# Fitting an antibody to a Granulosicoccus HIT domain protein

How can one binder cover a surface that mixes helices with loops, and oily side chains with charged ones? It must bury nonpolar groups while finding partners for the polar groups it takes out of water. That is the problem posed by this HIT domain-containing protein from Granulosicoccus, and the binder is an antibody Fv.

Target sequence: MSIHPRILADTLEVCTTTSAHIRLMNDSRWPWLILLPVQDGIEELHDLTHQQRDGFMADVNQVSRVVQQVTSCKSVNVAMLGNVVAQLHCHVVARDEGDPNWPAPVWGFGSSVAYGAKPAETLMRAVIKSFR

Starting design: VH: QVQLQQSDAELVKPGASVKISCKASGYKHDIRSIHWAKQKPEQGLEWIGYIIPDIGETKYNEKFKGKATLTADKSSSTAYMQLNSLTSEDSAVYFCKRRRSKHWGQGTTLTVSS VL: DIQMTQSPASLSVSVGETVTITCRASENKFTWRAWYQQKQGKSPQLLVYAIDNLADGVPSRFSGSGSGTQYSLKINSLQSEDFGSYYCQHLNFFVLTFGGGTRLEIK

Predicted structure:
Amino acid sequence: MSIHPRILADTLEVCTTTSAHIRLMNDSRWPWLILLPVQDGIEELHDLTHQQRDGFMADVNQVSRVVQQVTSCKSVNVAMLGNVVAQLHCHVVARDEGDPNWPAPVWGFGSSVAYGAKPAETLMRAVIKSFR
Amino acid sequence: QVQLQQSDAELVKPGASVKISCKASGYKHDIRSIHWAKQKPEQGLEWIGYIIPDIGETKYNEKFKGKATLTADKSSSTAYMQLNSLTSEDSAVYFCKRRRSKHWGQGTTLTVSS
Amino acid sequence: DIQMTQSPASLSVSVGETVTITCRASENKFTWRAWYQQKQGKSPQLLVYAIDNLADGVPSRFSGSGSGTQYSLKINSLQSEDFGSYYCQHLNFFVLTFGGGTRLEIK
């Protein structure tokens, strides 16, 4: 299995590009995506080759752009945090004044609120369309 | 100087369709989302939906699914709203706007048969 | 879906009076709250954004406040140019909702 079980448990599938698996965090408090490199065994950003890293970061950039287009948020936060899940994964989170915990980071705040029967379909479709 | 310029007022027969335009100018970046709202005389504003012109993705208020179709032409920075199967209930002023911006179009008055 | 209740629907007042218009959201999930003024035949104009910030050029007799699911627009010492319609606006990351509006008429 190429994706860590904790990530599979905490996220919903969006798409896979040539460079990345793209998933939606199952937490409706913020529009929150993660990207994982498609290559096995990647734990740190420097484990990717130059070509692999360029492709991966281009996908991160595209997701960041689309997230802001959909939400018109004030800021997009991009971070890689490996302390709990070692498999490299990049967070892309829409942030805006008045969202939960603004202006502090989302990590470690409160408890997740799962999406209901209609997970952010517009956001997921927009991400998928941006890679066609 | 950001501006949203809408097409002129329309007078149409019941059952027809109409297409209202909203041209954006003065932006240095890609236009994010363009929202549309309806306002009947002496009534409040009602959100119709939005389009992301760059990728063509739309979201609609459920009340307007099937009534409104949102499209865009990225090269001309113009968003469009088509209204189908018109009835007197569709007579209203229609606005385009940016999501959180003070930039509203001037409004387009639609009159469906008197 | 977030439901918005704006009150009162209409208000007839004299110049010099103080008025308060209120909006209540059914949920506390939002990124942005705003108030608009609309004169007859014109597009809405932004008055207050992010609960209590006045837009540029808005007179200081206007103020916004709120917490939780409720927020308000206050107009101190009403002027004749203040008549018209007022709308609250609520946003989450995906959906934009307007209140039903308040018609402010000069008595």

Nothing here is measured: the structures and outcomes are all computed predictions. Numbering runs sequentially along each chain. Binder residues are marked heavy or light, and all others belong to the target. Each step mutates the template, the best design so far.

## Step 1

Problem: Does valine in place of heavy Ile52 improve complementarity with the target?

Solution: Yes, predicted binding improves, and this becomes the template. In CDR-H2, valine rests against the target's helical Gln69 and Val70, as isoleucine does. Heavy Ser33 gains a hydrogen bond to the Val70 backbone and heavy Asp54 packs against Gln69, suggesting that the shorter side chain lets its neighbours settle closer.

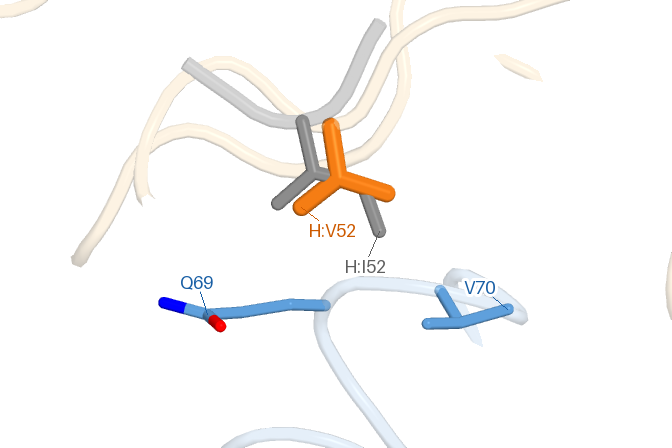
Valine (orange) in place of heavy Ile52 (gray), with target Gln69 and Val70 (blue). Only one of the repeated predictions is pictured each time, with dashes for its possible hydrogen bonds; the discussion ignores those that don't recur across predictions.

## Step 2

Problem: Should I worry that valine in place of light Phe93 might wreck binding?

Solution: Yes, binding is predicted to worsen sharply. This CDR-L3 ring touches Pro31, Thr71, Cys73, Ala94, Asp96 and Asp99, bridging separate stretches of the target. Valine is probably too small to span them, though the variant cannot be placed reliably.

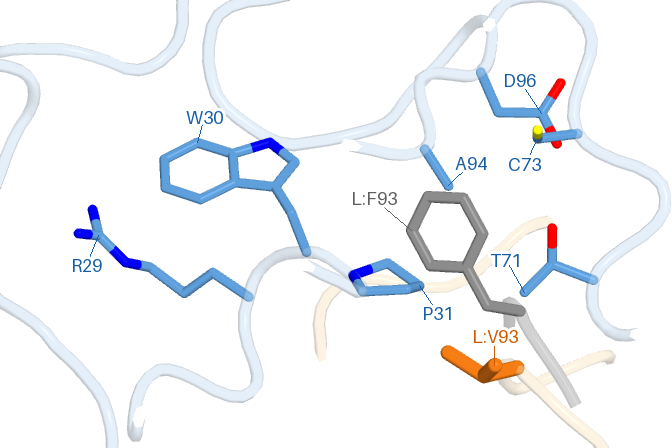
Valine in place of light Phe93, with target Pro31, Thr71, Ala94 and Asp96.

## Step 3

Problem: Does valine in place of heavy Ile55 help or hurt?

Solution: It helps predicted binding and joins the template. This CDR-H2 residue still lies against Ala126 and Ser130 on the target's last helix, and adds a backbone hydrogen bond to Lys129. Heavy Tyr50 and heavy Thr58 take over contact with Thr122 from heavy Lys59 and light Phe94. Less bulk may seat the loop better.

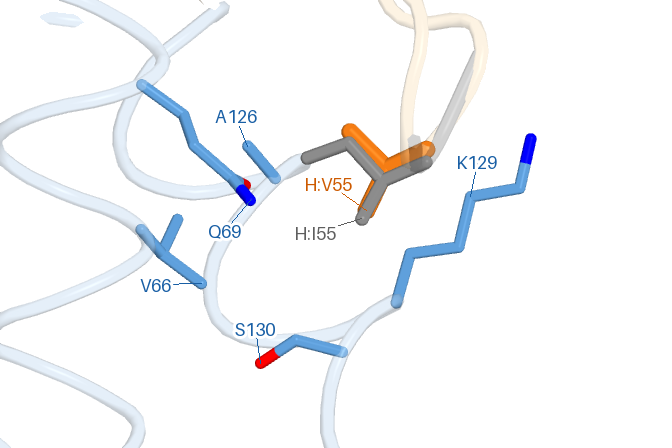
Valine in place of heavy Ile55, with target Ala126, Lys129 and Ser130.

## Step 4

Problem: Does aspartate in place of heavy Ile31 make a better binder?

Solution: No, a far worse one is predicted. Isoleucine only grazes Gln69, and aspartate only brushes Ser72. Its CDR-H1 neighbours change more: heavy Arg32 stops packing against Gln68 and Ser72, despite a new backbone hydrogen bond to the latter, and heavy Ser33 loses its backbone bond with Gln69. Isoleucine may support the loop's shape.

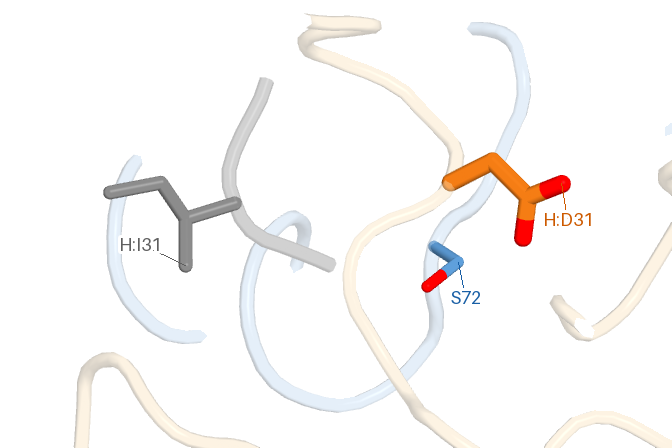
Aspartate in place of heavy Ile31 near target Ser72, with the old binder laid onto the new pose.

## Step 5

Problem: Does glutamate in place of heavy Ser33 improve the fit?

Solution: No, predicted binding worsens greatly. This CDR-H1 position keeps its hydrogen bonds to the Gln69 backbone and to Ser72, while heavy Arg100 slips off Lys74. The contacts do not explain so large a drop, though a long, charged side chain may be hard to accommodate here.

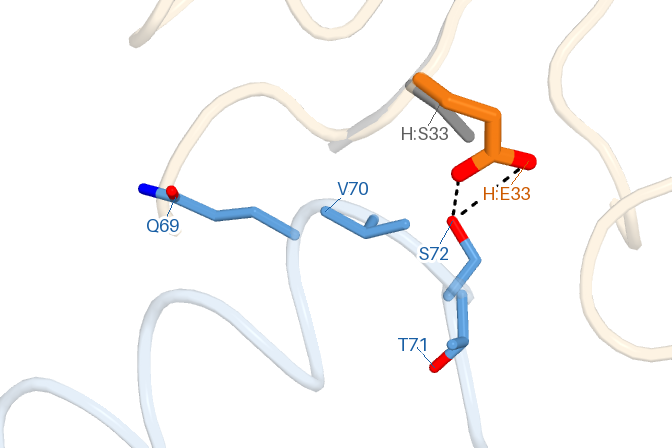
Glutamate in place of heavy Ser33, with target Gln69 and Ser72.

## Step 6

Problem: Is there reason to fear aspartate in place of light Phe30?

Solution: Yes, binding is predicted to weaken. The CDR-L1 ring covers Gly98, Asp99 and Pro100 in a target loop, whereas aspartate reaches only Pro100. An acid offers less nonpolar surface and may also be repelled by this acidic loop.

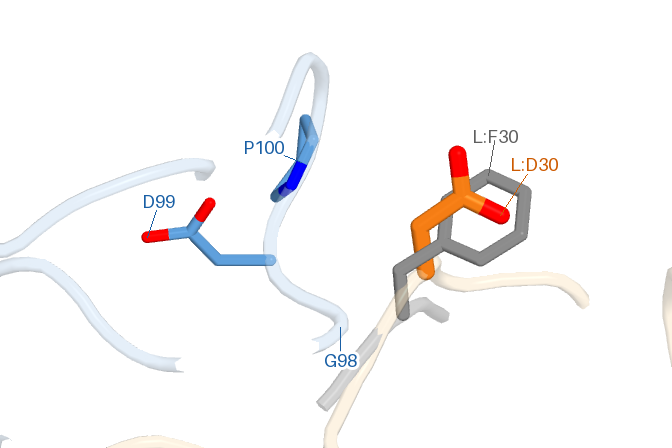
Aspartate in place of light Phe30, with target Gly98, Asp99 and Pro100.

## Step 7

Problem: Does threonine in place of heavy Ser33 help or hurt?

Solution: It hurts predicted binding. Threonine hydrogen-bonds to the Gln69 backbone but loses serine's bond to Ser72, and heavy Arg32 stops packing against Ser72. Taken with glutamate, this suggests little room for anything larger than serine.

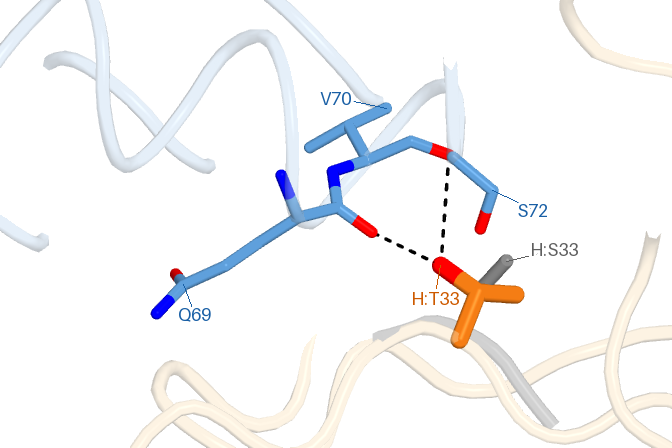
Threonine in place of heavy Ser33, with target Gln69, Val70 and Ser72.

## Step 8

Problem: Does phenylalanine in place of heavy Glu57 make a better binder?

Solution: No, a worse one is predicted. The CDR-H2 glutamate packs against Arg125 and Ala126 and forms a salt bridge with Arg125. The ring keeps that packing and adds Thr122, but gives up the bridge, while heavy Tyr50 loses Thr122 and heavy Val55 loses Ala126. The added surface apparently cannot repay these losses.

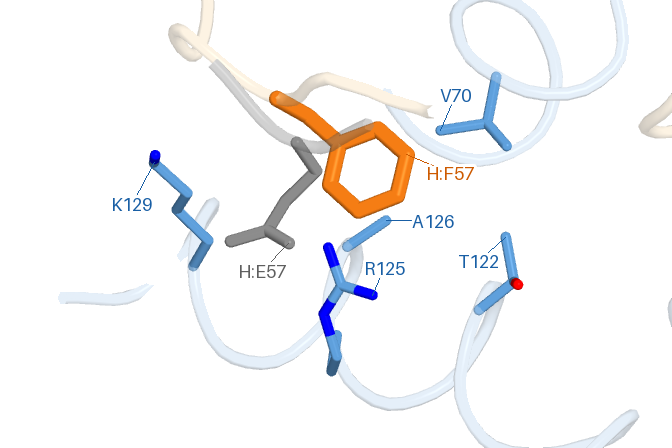
Phenylalanine in place of heavy Glu57, with target Thr122, Arg125 and Ala126.

## Step 9

Problem: Do lysine in place of heavy Tyr50 and glutamate in place of light Thr31 improve complementarity?

Solution: No, predicted binding worsens. In CDR-H2, lysine trades tyrosine's packing on Thr122 for a hydrogen bond to the Val70 backbone, and heavy Thr58 loses its bond to Thr122. In CDR-L1, glutamate skims Gly98 much as threonine does. Neither mutation can be blamed individually.

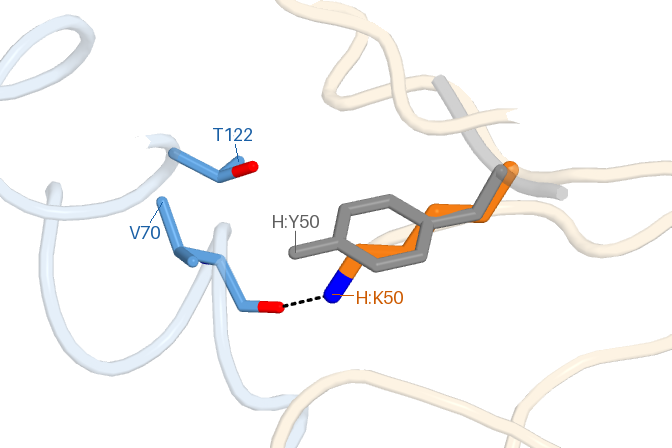
Lysine in place of heavy Tyr50, with target Val70 and Thr122.

## Step 10

Problem: Should I worry about tyrosine in place of heavy Glu57?

Solution: Yes, binding is predicted to be far worse. No dependable pose emerges, so the new contacts are unknown. Like phenylalanine, tyrosine lacks the charge to pair with Arg125, but nothing shows why it fares so badly.

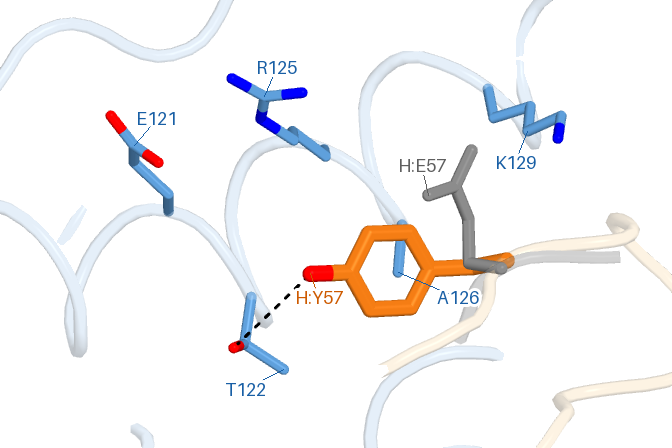
Tyrosine in place of heavy Glu57, with target Arg125, Ala126 and Lys129.

## Step 11

Problem: Does alanine in place of light Phe93 help or hurt?

Solution: It hurts predicted binding severely, and the pose is uncertain. A methyl group presumably leaves empty most of the space that the ring fills between Pro31, Thr71 and the stretch from Ala94 to Asp99.

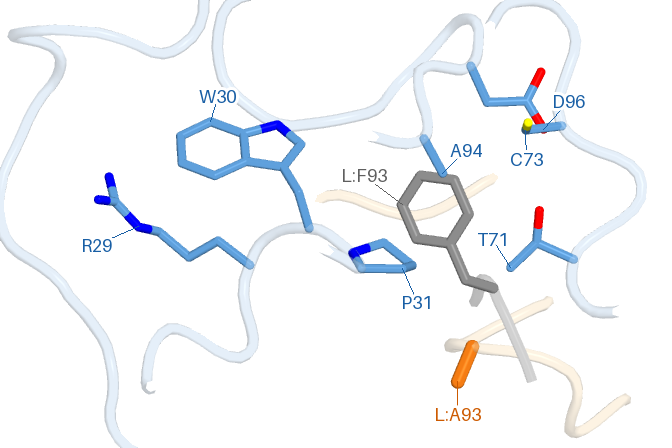
Alanine in place of light Phe93 near target Pro31, Thr71 and Ala94, with the variant laid onto the earlier design's pose.

## Step 12

Problem: On the current template, does valine in place of light Phe93 make a better binder?

Solution: No, a far worse one is again predicted. This time the contacts can be read: valine retains only Pro31, and neighbouring light Phe94 loses Pro31 and Val70. The large ring seems to anchor its neighbour as well as itself.

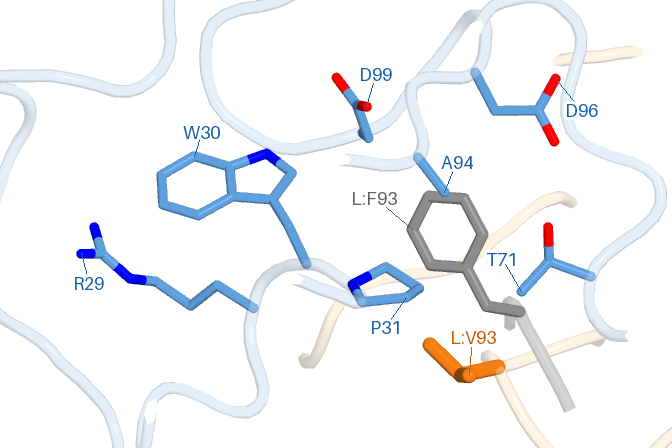
Valine in place of light Phe93, with target Pro31, Thr71, Ala94 and Asp96.

## Step 13

Problem: Does glutamine in place of heavy Arg100 improve complementarity?

Solution: No, predicted binding is about the same, and the template stays. The CDR-H3 arginine forms a salt bridge with Asp96, hydrogen-bonds to the Ser72 backbone and packs against Lys74. Glutamine offers only a hydrogen bond to Asp96. Arginine's contacts seem dispensable, perhaps because water competes well for them.

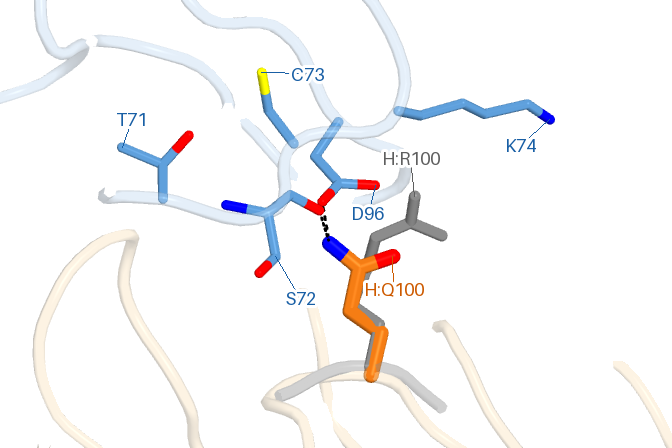
Glutamine in place of heavy Arg100, with target Ser72, Lys74 and Asp96.

## Step 14

Problem: Should I worry about aspartate in place of heavy Arg100 together with tryptophan in place of light Phe93?

Solution: No, the pair is predicted to enhance binding, and both enter the template. Aspartate drops arginine's contacts and makes no lasting ones. Tryptophan keeps most of phenylalanine's partners, exchanges Cys73 for Trp30, and hydrogen-bonds to the Arg29 backbone. Light Trp32 also gains contact with Glu97 and Gly98. A larger ring with a hydrogen-bond donor plausibly suits this site, but neither mutation is tested alone.

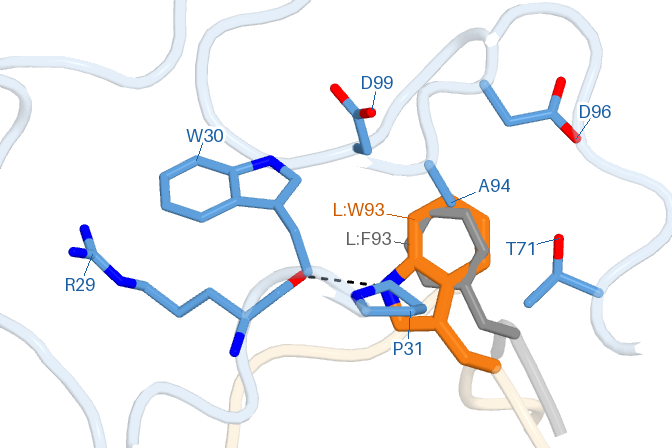
Tryptophan in place of light Phe93, with target Arg29, Trp30, Pro31 and Asp96.

## Step 15

Problem: Do histidines in place of heavy Asp30 and heavy Arg99 help or hurt?

Solution: They hurt predicted binding. In CDR-H1, histidine still packs against Arg65 and Gln69 but loses aspartate's salt bridge to the first and hydrogen bond to the second. In CDR-H3, histidine holds on to Thr71 and adds Ser72, but loses arginine's bridge to Asp96. Either lost charge pair, or both, could be responsible.

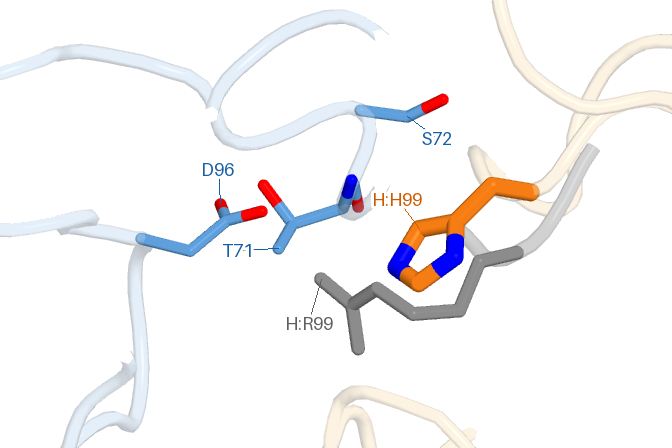
Histidine in place of heavy Arg99, with target Thr71, Ser72 and Asp96.

## Step 16

Problem: Does aspartate in place of heavy Glu57 make a better binder?

Solution: No, a worse one is predicted. Both acids pack against Arg125, Ala126 and Lys129 and form salt bridges with the two basic residues. Only heavy Val55's packing on Lys129 is lost, so the contacts explain little. Glutamate's length may matter alongside its charge.

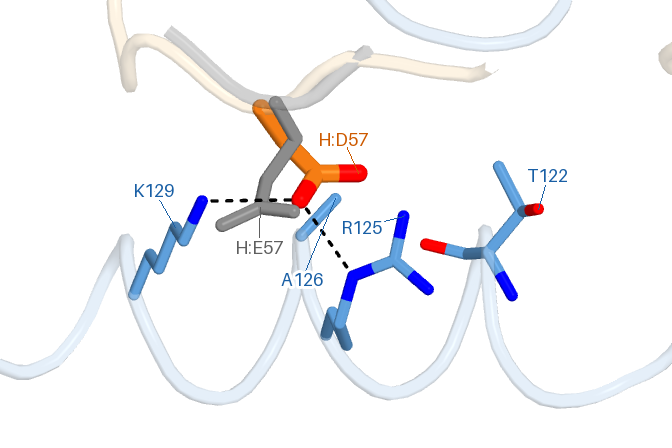
Aspartate in place of heavy Glu57, with target Arg125, Ala126 and Lys129.

## What does this target want from a binder?

The best design comes from step 14, with valines in place of heavy Ile52 and heavy Ile55, aspartate in place of heavy Arg100, and tryptophan in place of light Phe93. It has a confidently modelled interface and far better predicted binding than the start.

Final design: VH: QVQLQQSDAELVKPGASVKISCKASGYKHDIRSIHWAKQKPEQGLEWIGYIVPDVGETKYNEKFKGKATLTADKSSSTAYMQLNSLTSEDSAVYFCKRRDSKHWGQGTTLTVSS VL: DIQMTQSPASLSVSVGETVTITCRASENKFTWRAWYQQKQGKSPQLLVYAIDNLADGVPSRFSGSGSGTQYSLKINSLQSEDFGSYYCQHLNWFVLTFGGGTRLEIK

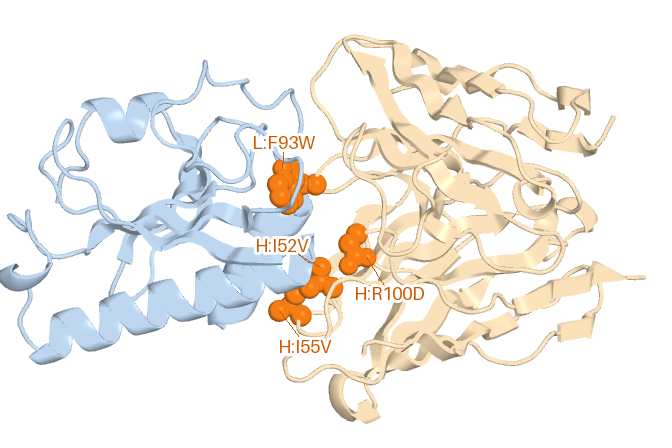
The final complex, with the target pale blue, the binder pale orange and side chains that differ from the start as orange spheres.

The predictions favor a large aromatic at light 93, among Pro31, Thr71 and Ala94, and phenylalanine at light 30 over the loop carrying Pro100. Against the helices they favor compact side chains: valine at heavy 52 and 55, and serine at heavy 33. Glutamate suits heavy 57, facing Arg125 and Lys129. Heavy Asp30, heavy Tyr50 and heavy Arg99 look worth keeping, although each is changed only in a pair, while heavy 100 does not appear to need a positive charge.

The predictions argue against shrinking light 93, enlarging heavy 33, putting a ring or a shorter acid at heavy 57, and placing aspartate at heavy 31 or light 30.